The target is dihydroneopterin aldolase from Alphaproteobacteria, an enzyme of folate biosynthesis. The site is a mostly helical surface where hydrophobic side chains lie among charged ones, and the binder is a 120-residue nanobody.

Target sequence: MMKYWVYVHNFETKCSLGIYPKEKKTPQRVRINVSLEVVATKHEDSIYKVLSYEDIIKIIEIVTSKKHRYLAETVAENIADSCLKLKNTISVSVDLKKPDIIKGGASVGVKIHKVNKNKK

Starting nanobody: QLQLVETGGGLVKPGGSLRLSCVVSGFNISDAKNAWVRQAPGKELEWVSDIVPRYGLTYYADSVKGRFTISTDNAKNTLYLQMSSLKPEDTAVYYCARAGGFTSDDFAYWGQGTQVTVSS

All structures and outcomes here are computed rather than measured, with each effect drawn from a comparison of predicted interfaces. Each mutant is made from, and compared with, the best design so far, called the template. Numbering is sequential along each chain and follows no antibody scheme.

Q: The binder's Leu57, in CDR2, rests against the target's Ile62, Val63 and Ser82. With phenylalanine in its place, is the nanobody predicted to bind more or less avidly?

A: Less avidly, it seems. The mutant has no reliable modelled pose, perhaps because the ring is too bulky for this spot.

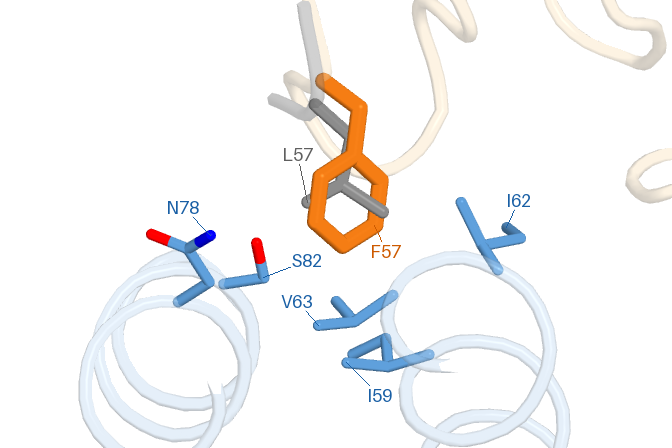
Phenylalanine (orange) in place of Leu57 (gray), with target residues in blue, including Ile62, Val63 and Ser82. Throughout, dashed lines are the polar contacts of just the one model drawn; the discussion ignores those that don't recur across predictions.

Q: Phe102, in CDR3, lies against the target's Lys58 and Ile62. Can glutamine in its place be regarded as beneficial?

A: No, it is predicted to be detrimental. The binder's placement becomes uncertain, and a polar amide is probably a poor cover for the target's Ile62.

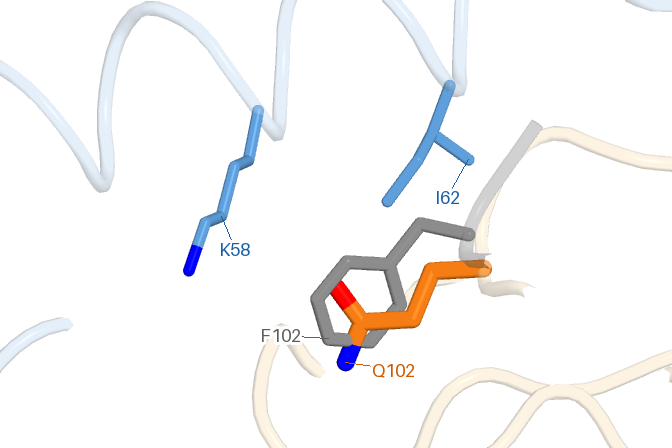
Glutamine in place of Phe102, with the target's Lys58 and Ile62.

Q: Arg54, in CDR2, forms a salt bridge with the target's Asp55. What is the binding outcome of glutamate in its place?

A: Greatly impaired binding is predicted, with no dependable pose. The likely cause is that an attraction has become a repulsion between two acids.

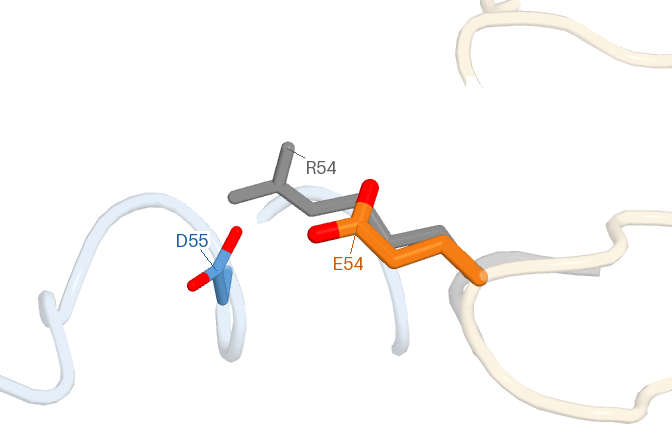
Glutamate in place of Arg54, laid onto the template's pose, with the target's Asp55.

Q: Pro53, in CDR2, makes no steady contact with the target. Does alanine in its place enhance predicted affinity, reduce it or leave it alone?

A: It enhances predicted affinity, and this mutant becomes the template. Ala53 has no steady contact either, but the binder's Tyr59 gains a hydrogen bond to the target's Asn78. Removing proline's backbone constraint may let the loop settle better.

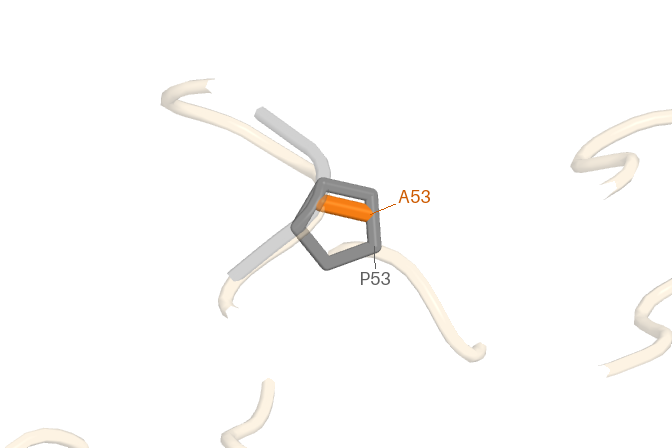
Alanine in place of Pro53, with no target residue close enough to draw.

Q: Tyr55, in CDR2, touches the target's Asp55, Lys58, Ile59, Ile62 and Leu86, with a hydrogen bond to that aspartate and a backbone one to the target's Ser82. What's the likely effect of threonine in its place?

A: A large loss in predicted binding. No convincing pose emerges, presumably because threonine is too short to span the surface the ring covers.

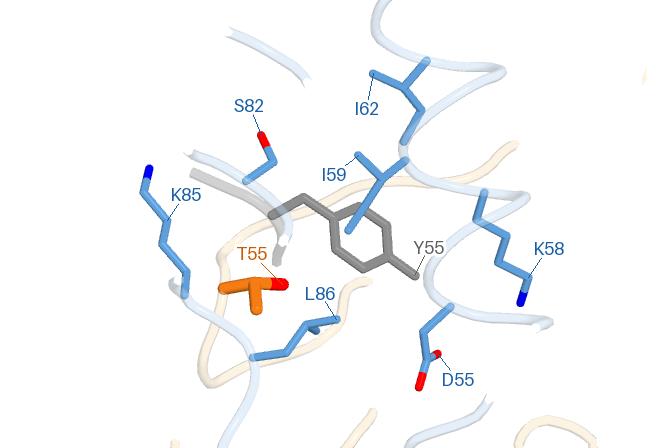
Threonine in place of Tyr55, with target residues including Asp55, Ile59, Ile62 and Leu86.

Q: In the template, CDR2's Val52 touches the target's Ile62. With isoleucine in its place, is the modelled binding more or less avid?

A: Less avid, it seems. The contact survives, but hydrogen bonds from the binder's Gly56 backbone and Tyr59 to the target's Lys85 and Asn78, respectively, disappear. The extra bulk may nudge the loop out of position.

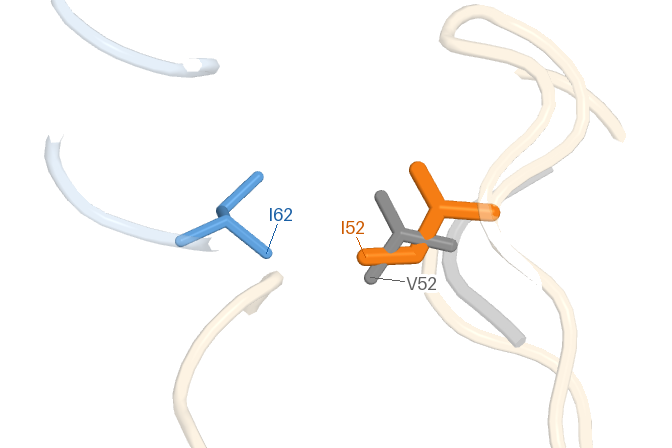
Isoleucine in place of Val52, with the target's Ile62.

Q: Is leucine in place of Val52, beside the same target isoleucine, beneficial?

A: No, it is predicted to be strongly detrimental. Leu52 still reaches the target's Ile62, but the binder's Gly56 loses its hydrogen bond. The target's Lys66 also loses its salt bridge with the binder's Asp50 and its proximity to the binder's Lys33. There seems to be little room beyond valine.

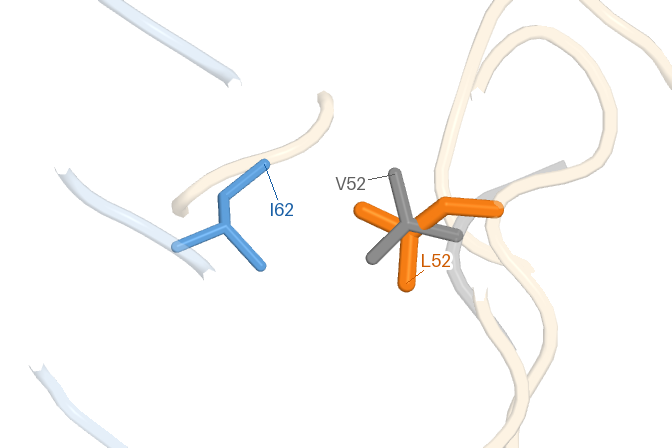
Leucine in place of Val52, with the target's Ile62.

Q: With Ala53 in the template, Phe102 still touches the target's Lys58 and Ile62. How does binding fare with glutamine in its place now?

A: Predicted binding is impaired again. Gln102 only grazes those residues, the binder's Thr103 leaves the target's Ser65, and the salt bridge from framework Asp62 to the target's Lys67 is lost. This suggests the position needs a nonpolar side chain.

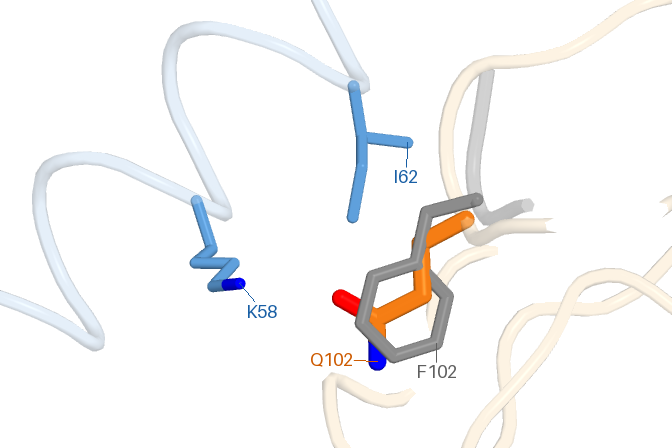
Glutamine in place of Phe102, beside the target's Lys58 and Ile62.

Q: The binder's Tyr55 combines broad ring packing with a hydrogen bond to the target's Asp55. Is phenylalanine in its place computed to be affinity-enhancing, affinity-reducing or neutral?

A: Affinity-reducing, by prediction. The packing and backbone bond remain, but the bond to the aspartate is gone, and the binder's Arg54 now sits near the target's like-charged Lys58. The hydroxyl appears to matter in its own right.

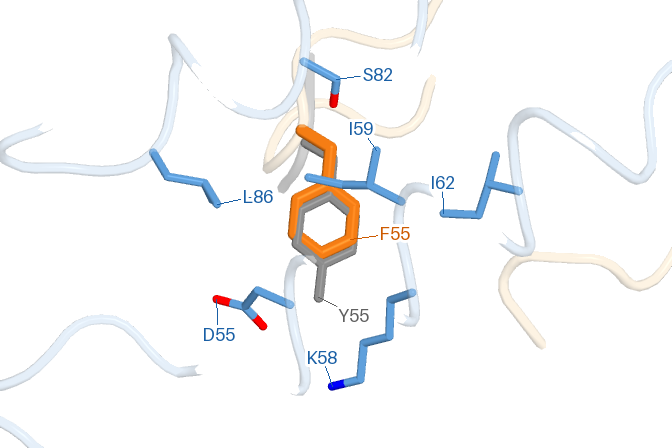
Phenylalanine in place of Tyr55, with target residues including Asp55, Lys58 and Ile62.

Q: Asn34, in CDR1, has no lasting contact with the target. What's the likely effect of methionine in its place?

A: A gain in predicted binding, so Met34 joins Ala53 in the template. It makes no lasting contact either, though framework Lys65 is no longer near the target's like-charged Lys67. The contacts do not clearly explain the gain.

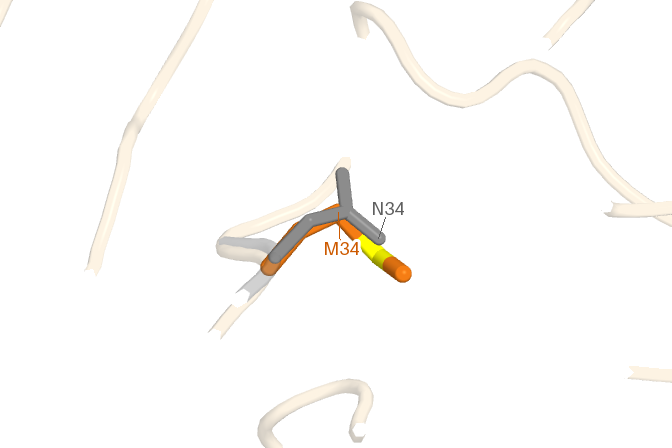
Methionine in place of Asn34, with no target residue near enough to show.

Q: Tyr55 keeps its packing and its bond to the target's Asp55 in this template. With phenylalanine in its place here, is binding expected to be more or less avid?

A: Less avid once more, it seems. The ring packs as before without that bond, and the binder's Tyr59 comes away from the target's Asn78. The binder's Arg54 and Lys65 also approach the target's Lys58 and Lys67. The missing hydroxyl is again the probable cause.

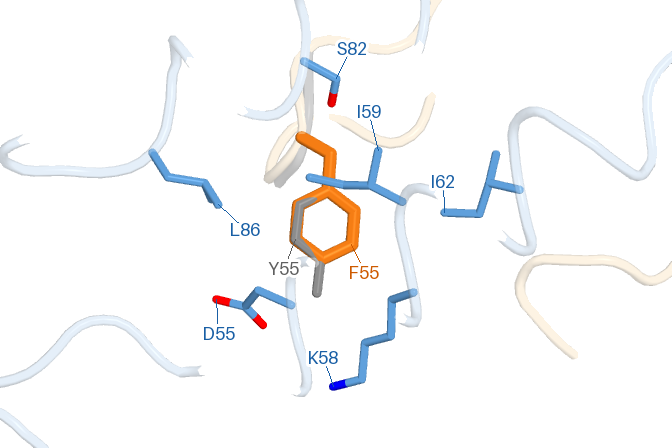
Phenylalanine in place of Tyr55, among target residues including Asp55, Ile59 and Leu86.

Q: Lys33, in CDR1, sits near another positive charge, the target's Lys66. Can aspartate in place of Lys33 be regarded as beneficial?

A: No, it is predicted to be highly detrimental, and the binder cannot be placed with confidence. Simple charge pairing suggests the opposite, so the contacts do not explain this. One possibility is that the new acid repels the binder's Asp50, which already pairs with that target lysine.

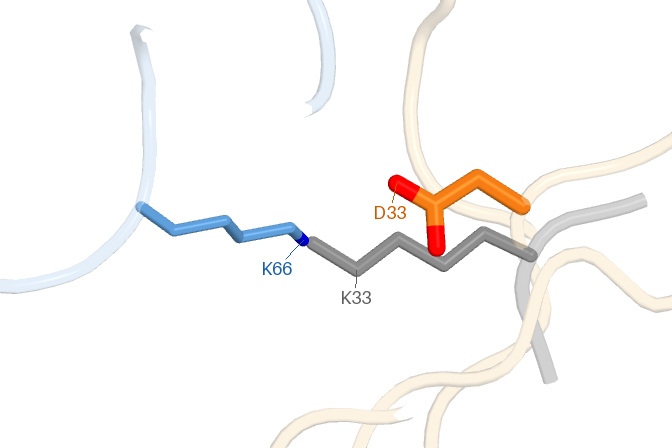
Aspartate in place of Lys33, with the target's Lys66.

Q: In the current template, Phe102 leans only on the target's Ile62. What is the binding outcome of leucine in its place?

A: Improved binding is predicted, and Leu102 is carried forward. It touches the same isoleucine, so an aromatic ring seems unnecessary. A smaller hydrophobic side chain may simply fit better.

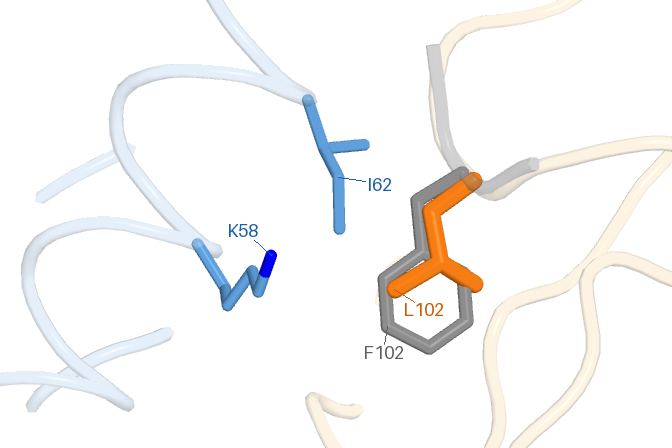
Leucine in place of Phe102, with the target's Lys58 and Ile62.

Q: Leu57 nestles against the target's Ile62, Val63 and Ser82. Does glutamine in its place raise, lower or preserve predicted affinity?

A: It sharply lowers predicted affinity. Gln57 still touches the target's Ile62 and hydrogen-bonds to its Ser82, but loses its Val63, while the binder's Tyr59 loses its bond to the target's Asn78. A new polar bond apparently cannot repay the lost hydrophobic packing.

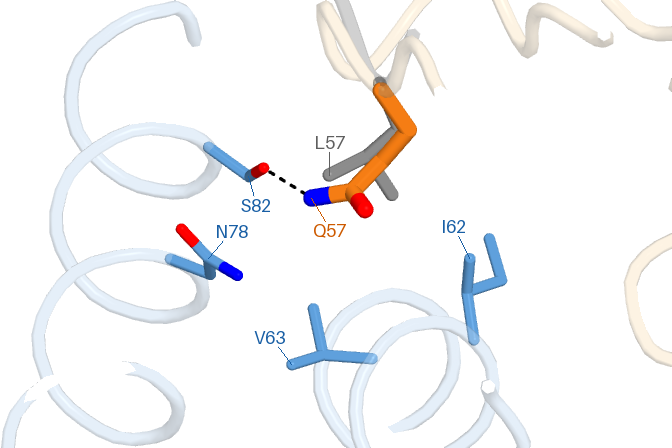
Glutamine in place of Leu57, with the target's Ile62, Val63, Asn78 and Ser82.

Q: Tyr55 bonds to the target's Asp55 and covers its Lys58, Ile59, Ile62 and Leu86. What's the likely effect of lysine in place of Tyr55?

A: A large loss in predicted binding, with no trustworthy pose. Lysine could in principle pair with the aspartate, but it probably cannot replace the ring's broad surface.

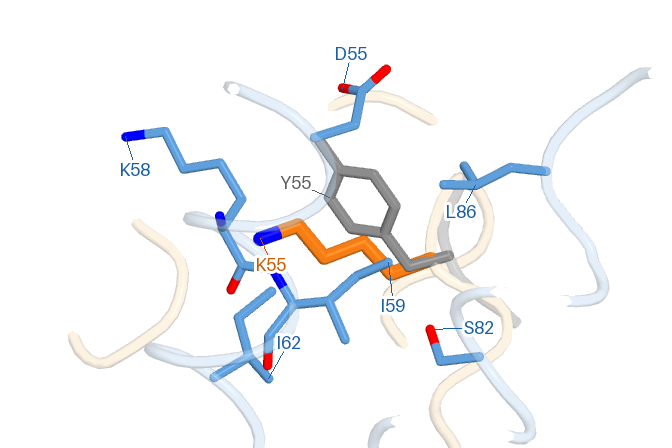
Lysine in place of Tyr55, laid onto the template's pose, with target residues including Asp55, Lys58 and Ile62.

Q: Thr103, in CDR3, sits against the target's Glu61, Ile62 and Ser65. With histidine in its place, is the nanobody predicted to bind more or less avidly?

A: Less avidly, it seems. His103 merely brushes those residues, perhaps because its ring cannot tuck against the helix as threonine does.

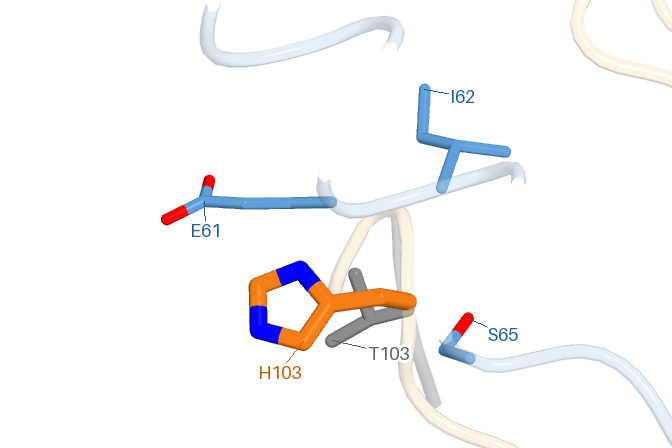
Histidine in place of Thr103, with the target's Glu61, Ile62 and Ser65.

Q: Tyr55 reaches both the target's Asp55 and its hydrophobic Ile59, Ile62 and Leu86. Is valine in place of Tyr55 beneficial?

A: No, it is predicted to be severely detrimental, leaving the pose uncertain. Hydrophobic character alone seems insufficient without tyrosine's reach and hydroxyl.

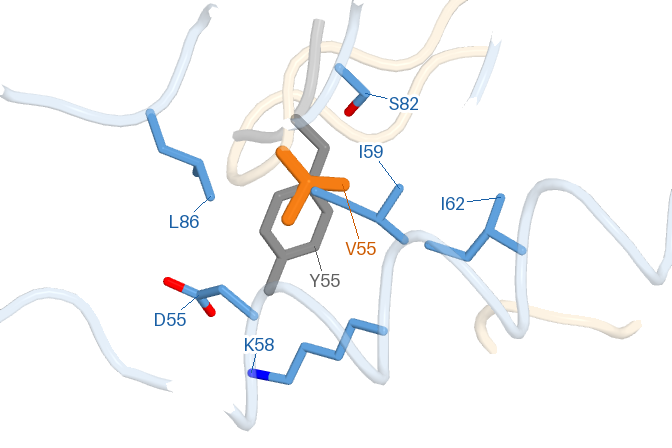
Valine in place of Tyr55, with target residues including Asp55, Ile59, Ile62 and Leu86.

Q: Arg54 pairs with the target's Asp55. Is lysine in place of Arg54 expected to be affinity-enhancing, affinity-reducing or neutral?

A: About neutral in the prediction, so the template keeps arginine. Lys54 makes only glancing contact with the aspartate, which suggests that positive charge here matters more than a well-formed salt bridge.

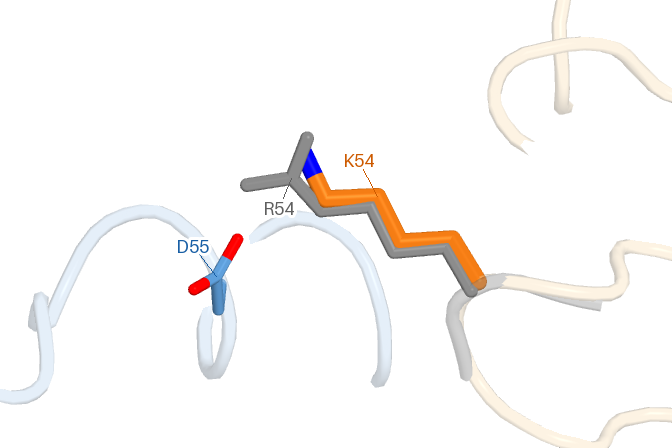
Lysine in place of Arg54, with the target's Asp55.

Q: Thr103 contacts the target's Glu61, Ile62 and Ser65. What's the likely effect of serine in its place?

A: A loss in predicted binding. Ser103 hydrogen-bonds to the backbone of the target's Glu61 but gives up the packing, which probably depends on threonine's methyl group.

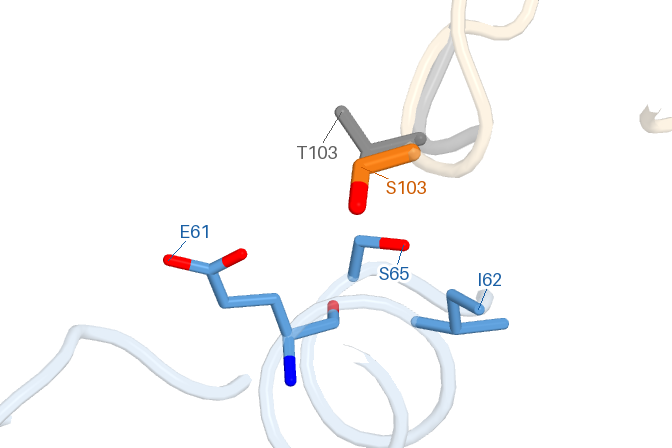
Serine in place of Thr103, with the target's Glu61, Ile62 and Ser65.

The best design of the series carries alanine in place of Pro53, methionine in place of Asn34 and leucine in place of Phe102. It ranks far above the start, and its interface is predicted with moderate confidence.

Final nanobody: QLQLVETGGGLVKPGGSLRLSCVVSGFNISDAKMAWVRQAPGKELEWVSDIVARYGLTYYADSVKGRFTISTDNAKNTLYLQMSSLKPEDTAVYYCARAGGLTSDDFAYWGQGTQVTVSS

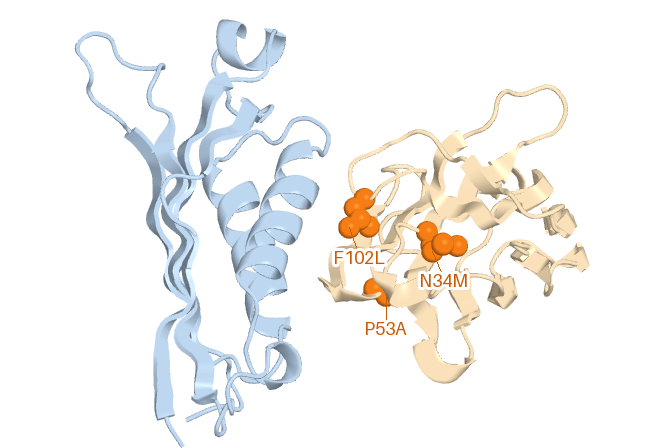
The final complex, with the target pale blue, the binder pale orange and the side chains that differ from the start as orange spheres.

The predictions favor a binder that surrounds the target's Ile62 with closely fitting side chains. CDR2 carries most of the interface, with a compact valine at 52, a leucine at 57 and a tyrosine at 55 that supplies both ring and hydroxyl. CDR3 adds a hydrophobic residue at 102, where leucine is preferred to phenylalanine, and a threonine at 103.

Around that core, the favored binder has a positive charge at 54 facing the target's Asp55. Its Asp50, Gly56 backbone and Tyr59 make polar links to the target's Lys66, Lys85 and Asn78, respectively. Alanine at 53 and methionine at 34 appear to help indirectly.

The predictions argue against acids at binder positions 33 and 54, extra bulk at 52, 57 and 103, and any of the tested replacements for Tyr55. They also disfavor trading snug packing for a more polar side chain at 57, 102 or 103, even where the trade brings a new hydrogen bond.